The starting design is a 116-residue nanobody that sits against the helices and an adjoining loop of a heavy metal-associated domain protein from Anaerococcus. Every structure and outcome here is computed, with no measured affinity behind it.

The target sequence: MKKKFKIEGLLCANCGNKIEEEIKNLAGVNDANVSFLTEKVKLDLADDANVDEILDMCNKIADKIEPGSKIISK

The starting nanobody: QLQLVESGGGLVQAGGSLRLSCTASGSATSMGWFRQGPGKEREFVAYILFSIDLIYYADSVKGRFTISRDNAKNTLYLQMNSLKSEDTAVYYCAARDEAYPNEDVWGKGTRVTVSS

Modelled complex:
Amino acid sequence: MKKKFKIEGLLCANCGNKIEEEIKNLAGVNDANVSFLTEKVKLDLADDANVDEILDMCNKIADKIEPGSKIISK
Amino acid sequence: QLQLVESGGGLVQAGGSLRLSCTASGSATSMGWFRQGPGKEREFVAYILFSIDLIYYADSVKGRFTISRDNAKNTLYLQMNSLKSEDTAVYYCAARDEAYPNEDVWGKGTRVTVSS
Repeated sequence: MKKKFKIEGLLCANCGNKIEEEIKNLAGVNDANVSFLTEKVKLDLADDANVDEILDMCNKIADKIEPGSKIISK
Repeated sequence: QLQLVESGGGLVQAGGSLRLSCTASGSATSMGWFRQGPGKEREFVAYILFSIDLIYYADSVKGRFTISRDNAKNTLYLQMNSLKSEDTAVYYCAARDEAYPNEDVWGKGTRVTVSS
């Protein structure tokens, strides 16, 4: 299943690329794209993935790599 | 292909402790524990992302469970202390295979029953 989110507080393209790489390492994530320029996160998740749990993990990754950044759930 | 074998489940009284083990046949970029209780959906328990050394726990187990790894044995542990009846579940080990980064691997699970 594909999901799109906004990311706030991302201050550089390198941090966006690192966040993207680490999100791809999570179980349940088939693919990820984090764009500094568009301020968007695109996730391709396994059909049985819990989106809220995945988002919480993604936000832990984002804060560790770029403190203060946050992926916004709708 | 990466294989995961869980062990350490059993019957334990509330307030007791168990340690679960998950032995991997190869390298993983991340590993973690999930559980499914009777009549419930599978839920996240604990996770470690090895490349950035990020450890993450579900709020329901924070302070009671500890995830750790023995790299020499290629084994992930879940130390479960102060067990409650609501911790009763089949516990699954999961990993992201380093050699096949788009593949998730799941163990068959180990049953934990907490009696009151």

Residues are numbered sequentially along each chain, not by an antibody scheme. The binder's Thr29, Ser30, Tyr47, Arg96 and Asp104 gather around the target's Lys24 to Val29, where a helix runs into a loop. Binder residues Phe44, Leu49, Ile52, Leu54 and Tyr56 cover a helical surface that includes the target's Met57, Lys60, Ile61 and Lys64, while binder Arg42 forms a salt bridge with target Asp48. Each candidate is made from the best design so far, called the parent, and compared with it.

What happens on changing the binder's tyrosine 47 to leucine and isoleucine 52 to tyrosine? The predicted effect is negative. In the parent, Tyr47 lies against the target's Leu26 and Ala27 and hydrogen-bonds to the Ala27 backbone, while Ile52 fits among target Glu22, Ile61 and Lys64. The candidate cannot be placed reliably on the target. The lost hydroxyl at 47, the added bulk at 52, or both could be responsible.

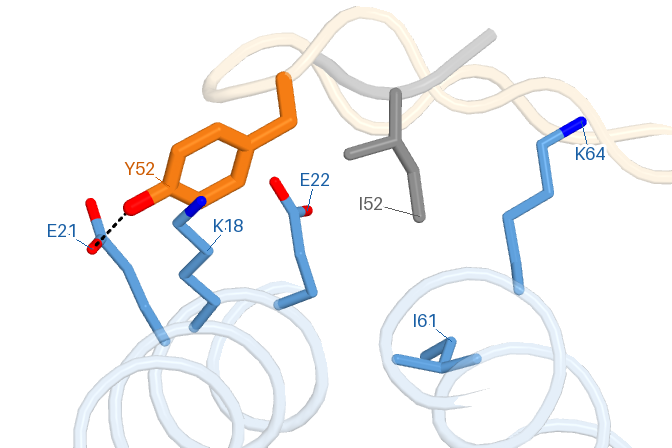
Isoleucine 52 to tyrosine near target Glu22, Ile61 and Lys64, with the old side chain gray, the new one orange and target residues blue. Dashes in these pictures mark polar contacts in a single prediction; the text counts only contacts that most of the models share.

How about arginine 96 to serine? This has a negative predicted effect. Arg96 hydrogen-bonds to the target backbone at Lys24, Leu26 and Val29 and rests against Asn25. Serine is probably too short to reach that backbone, though the candidate's pose is too uncertain to show it.

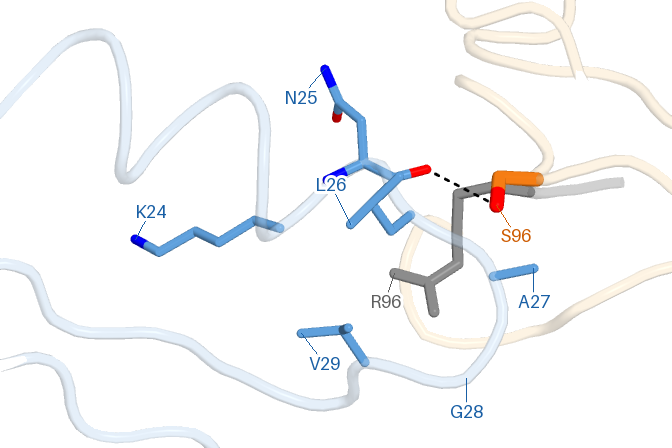
Arginine 96 to serine beside target Lys24 through Val29.

What does isoleucine 52 to threonine do? Its predicted effect is negative, and no dependable binding arrangement emerges. Threonine is branched like isoleucine but smaller and more polar, so it may be a poorer partner for the target's Ile61 and the hydrocarbon portions of Glu22 and Lys64.

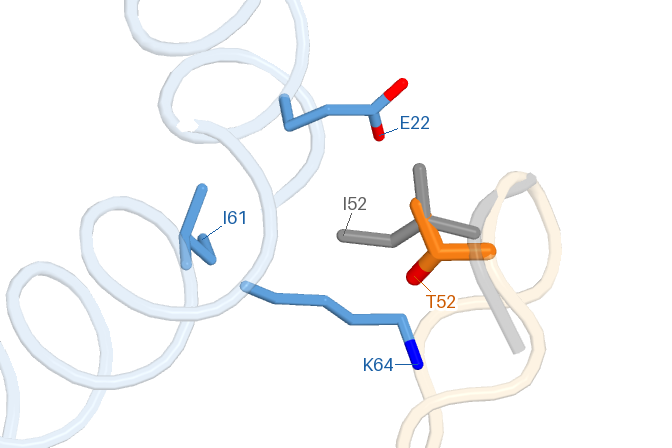
Isoleucine 52 to threonine, laid onto the parent's pose, with target Glu22, Ile61 and Lys64.

Does serine 51 to methionine make a difference? The predicted effect is neutral, so the parent stays. Serine's hydrogen bond to target Glu22 gives way to a glancing contact. Elsewhere, binder Thr29 trades packing for a hydrogen bond with target Asn25, and binder Phe34 meets target Ala27. Either the serine bond is worth little or these shifts offset its loss.

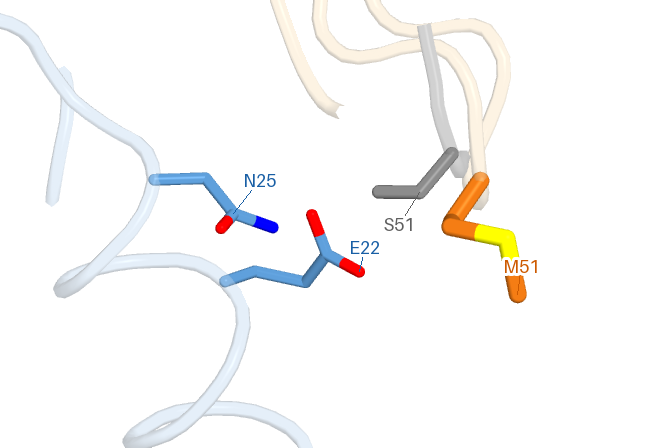
Serine 51 to methionine near target Glu22 and Asn25.

And proline 101 to tryptophan? The prediction is essentially unchanged. Proline only grazes target Lys24, and tryptophan finds no lasting partner despite its size. Small gains by binder Thr29 and Arg96 along the target's Asn25 to Ala27 bring no clear benefit.

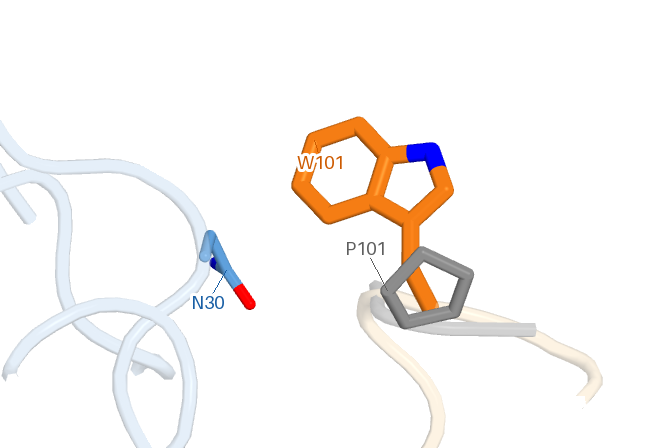
Proline 101 to tryptophan, shown with target Asn30.

What follows from tyrosine 56 to arginine? The effect is predicted to be negative. The tyrosine ring lies against the target's Met57 and Lys60, whereas the candidate has no trustworthy pose. Arginine removes an aromatic surface and could bring a positive charge near Lys60, both plausible costs.

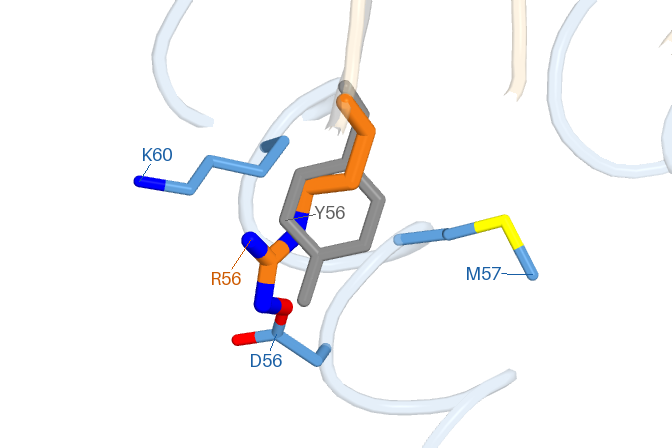
Tyrosine 56 to arginine near target Asp56, Met57 and Lys60.

How does arginine 96 to lysine fare? The predicted effect is positive, and this candidate becomes the parent. Lysine keeps the hydrogen bond to the target's Val29 backbone, gives up those to Lys24 and Leu26, and nestles against Leu26 as well as Asn25. Unlike serine, it preserves reach and charge, and its slimmer tip may fit the end of the helix better than arginine's broad guanidinium group.

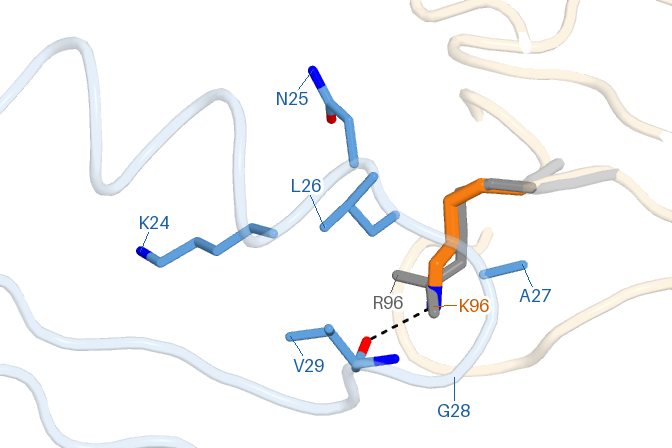
Arginine 96 to lysine beside target Lys24 through Val29.

With Lys96 in place, what comes of serine 51 to alanine? It has a positive predicted effect and is carried forward. The hydrogen bond to target Glu22 disappears, leaving only faint contact. A hydroxyl must shed water to form such a bond, so the net reward may be small. Methionine also drops the bond without a gain, which suggests that small size matters too, although it was tried in a different parent.

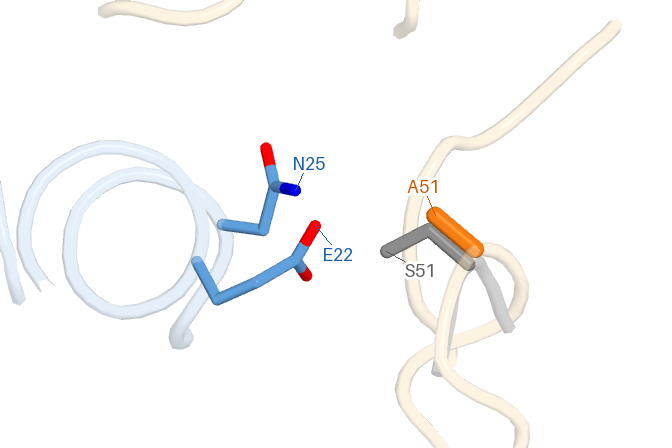
Serine 51 to alanine near target Glu22 and Asn25.

What about asparagine 102 to leucine? The predicted effect is neutral, and asparagine stays. Both side chains merely brush target Asn30, so leucine apparently has little opportunity to bury its hydrophobic surface.

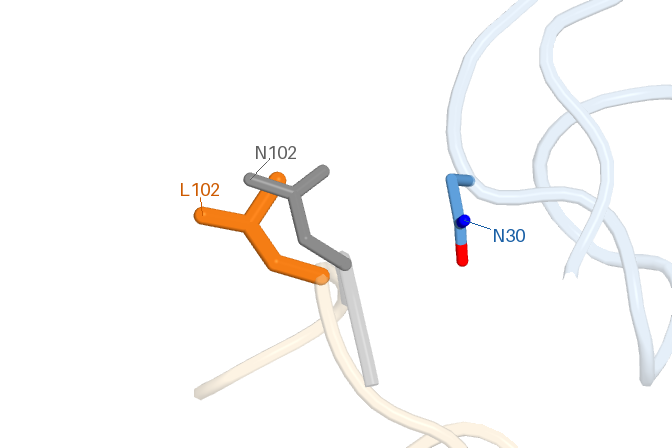
Asparagine 102 to leucine near target Asn30.

What if lysine 96 to arginine is paired with asparagine 102 to threonine? Together they have a negative predicted effect. Arginine recovers its bonds to the target's Lys24 and Leu26 backbone but lacks lysine's packing against Leu26. Threonine loses the faint contact with target Asn30, and the backbone of binder Phe44 loses a hydrogen bond to target Glu53. This agrees with the earlier preference for lysine, though threonine may contribute.

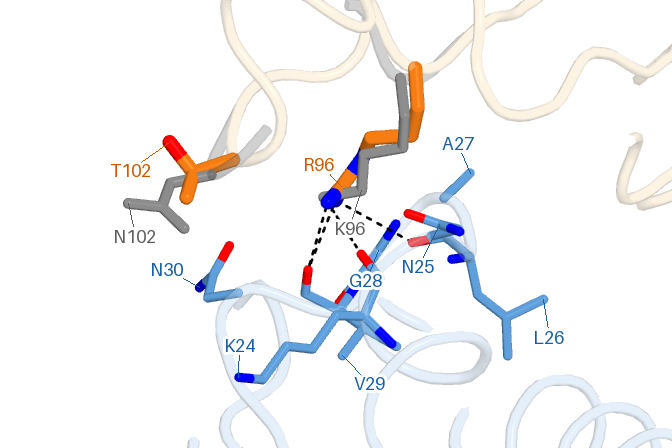
Lysine 96 to arginine and asparagine 102 to threonine, with target Lys24 through Asn30.

How do serine 30 to glycine and glutamate 103 to tyrosine behave together? The predicted effect is strongly positive, and both enter the parent. Glycine gives up serine's hydrogen bond to the target's Asn25 backbone, while neighboring binder Thr29 now settles against Asn25. Neither residue at 103 holds a steady contact with the target. Glycine may let its loop adjust, and tyrosine removes a negative charge, but the contacts do not explain so large a gain, and neither substitution can be credited alone.

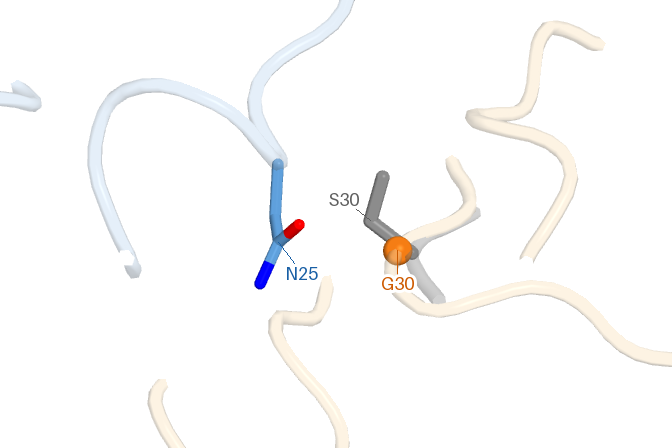
Serine 30 to glycine beside target Asn25.

What happens in this parent with alanine 51 to serine and lysine 96 to arginine? The predicted effect is strongly negative. Ala51 skims target Glu22 and Lys96 engages target Asn25, Leu26 and Val29, but with the original residues restored the nanobody has no well-defined placement. The result supports keeping alanine and lysine without separating their contributions.

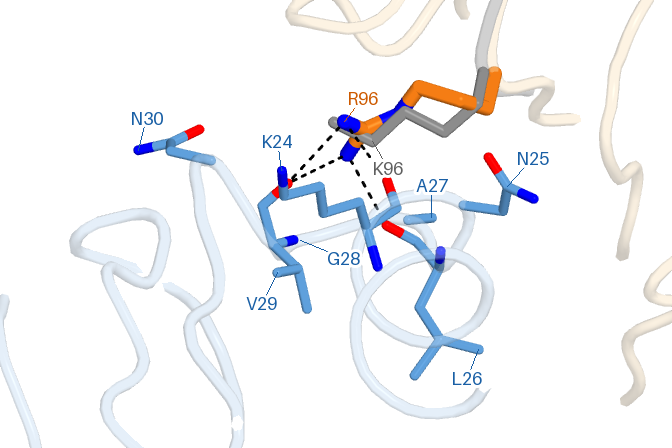
Lysine 96 to arginine beside target Lys24 through Asn30.

Where does isoleucine 52 to tryptophan lead? To a large negative predicted effect. Tryptophan stays against target Glu22 and adds a hydrogen bond to it, but the bond from the binder backbone to target Lys64 is lost. Binder Leu54 also parts from target Lys60, and binder Tyr56 loses the hydrogen bond and packing it has with target Asp56 in the parent. The bulky ring probably pushes its neighbors out of position.

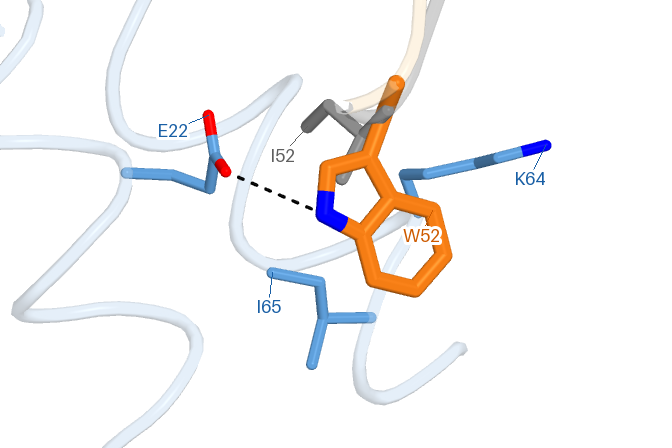
Isoleucine 52 to tryptophan near target Glu22, Lys64 and Ile65.

How does asparagine 102 to leucine do now that binder Tyr103 is next door? The predicted effect is again neutral. Contact with target Asn30 remains marginal before and after, and the parent is retained.

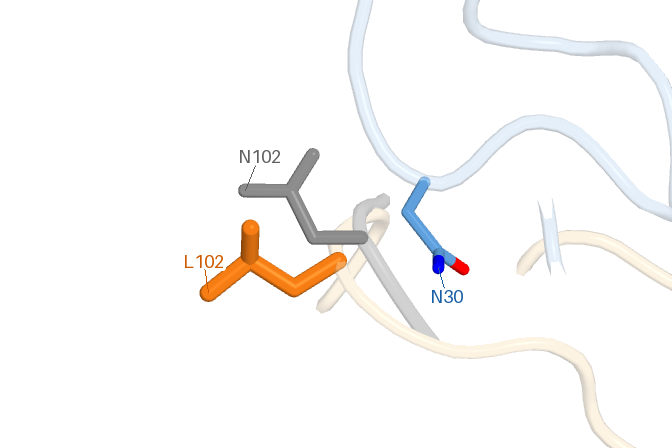
Asparagine 102 to leucine, shown with target Asn30.

Does glutamate 98 to alanine matter? The prediction hardly moves, and glutamate stays. Neither side chain engages the target consistently, so this charge seems to have little bearing on the interface.

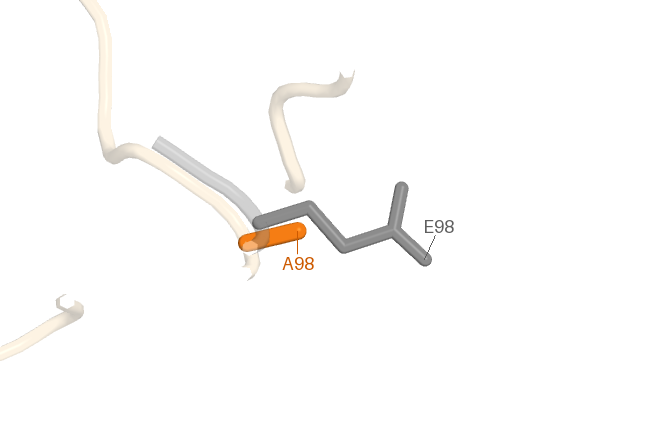
Glutamate 98 to alanine, with no target residue close enough to draw.

What does asparagine 102 to methionine bring? No appreciable predicted effect. Methionine is longer and more flexible, yet it too only skirts target Asn30, as expected of a position on the rim of the interface.

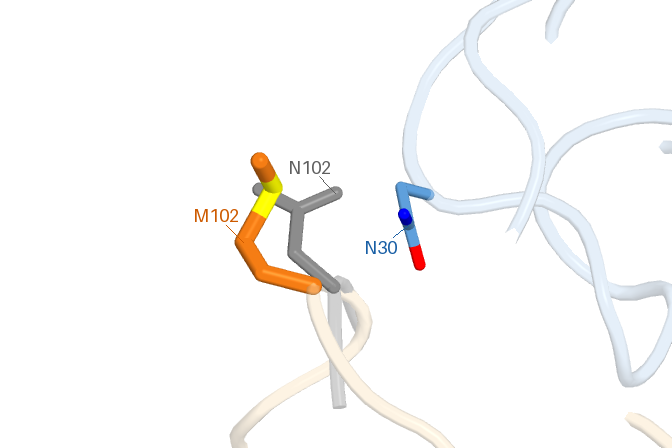
Asparagine 102 to methionine near target Asn30.

How does a candidate with alanine 51 to lysine and isoleucine 52 to glutamate compare? Its predicted effect is strongly negative. Lys51 scarcely reaches target Glu22 and forms no salt bridge. Glu52 contacts Glu22, and its backbone bonds there in place of target Lys64, leaving like charges close together. Binder Leu54 loses its hold on target Lys60 and Ile61, while binder Tyr56 gains contact with Ile61 but loses its bond to target Asp56. Repulsion is a likely contributor, though the lysine's share is unknown.

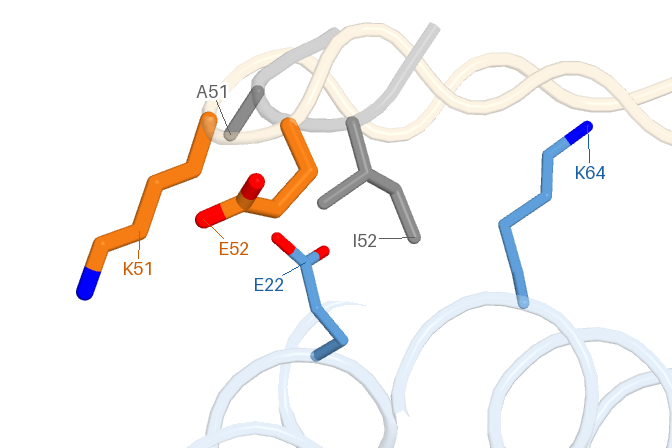
Alanine 51 to lysine and isoleucine 52 to glutamate near target Glu22 and Lys64.

What results from leucine 49 to proline together with lysine 96 to arginine? The predicted effect is large and negative, and the candidate's position on the target is unresolved. In the parent, Leu49 links both parts of the site by touching target Asn25, Leu26 and Ile61. Proline shortens that reach and may distort the binder's backbone, while arginine has already fared worse than lysine at 96, so both may contribute.

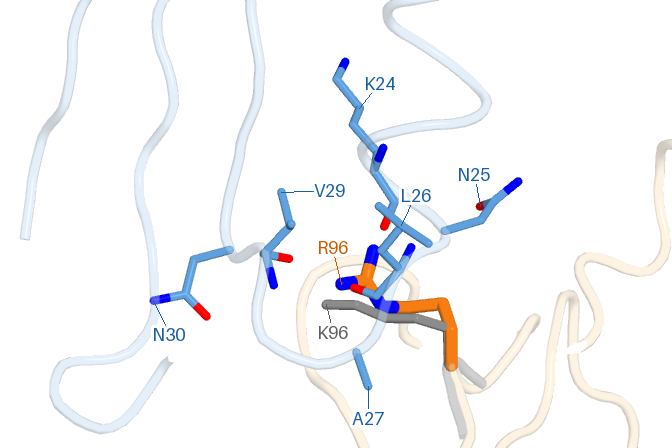
Lysine 96 to arginine, laid onto the parent's pose, near target Lys24, Asn25, Leu26 and Val29.

The best design overall carries serine 30 to glycine, serine 51 to alanine, arginine 96 to lysine and glutamate 103 to tyrosine. It is predicted to be far better than the start, and its interface is modelled with confidence.

Its sequence: QLQLVESGGGLVQAGGSLRLSCTASGSATGMGWFRQGPGKEREFVAYILFAIDLIYYADSVKGRFTISRDNAKNTLYLQMNSLKSEDTAVYYCAAKDEAYPNYDVWGKGTRVTVSS

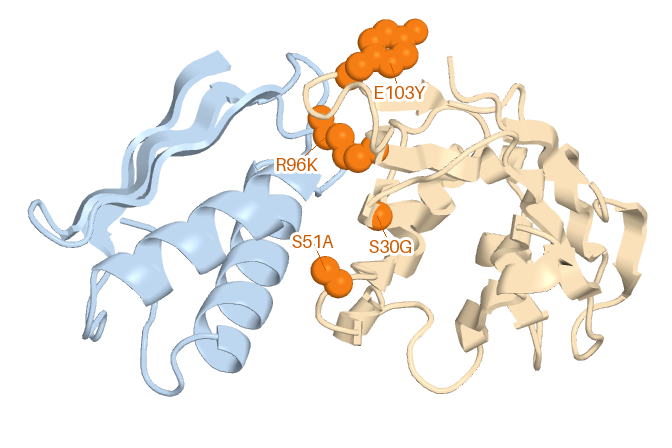
The whole final complex, with the target pale blue, the binder pale orange and the side chains that differ from the start as orange spheres.

The predictions favor a binder that holds the target's Asn25 to Val29 stretch and the neighboring helical surface together. On that stretch, binder Tyr47, Lys96 and Asp104 hydrogen-bond to the target backbone, supported by packing from binder Thr29 and Phe34. Position 96 does best with a long, slender, positive side chain. Across the helices, binder Phe44, Leu49, Ile52, Leu54 and Tyr56 supply hydrophobic and aromatic surface, and binder Arg42 pairs with target Asp48, although several of these roles rest on modelled contacts alone.

Among the binder residues tried, the predictions prefer a small, nonpolar alanine at 51, a medium-sized, hydrophobic isoleucine at 52, tyrosine at 56, and Gly30 with Tyr103 as a pair. They disfavor polar or bulky residues at 52, and probably acidic ones so near target Glu22, along with arginine at 56 and serine at 96. Substitutions at 98, 101 and 102 change little on their own. Every improvement gives up some hydrogen bonding, so on this surface the predictions appear to reward a comfortable fit more than an extra bond.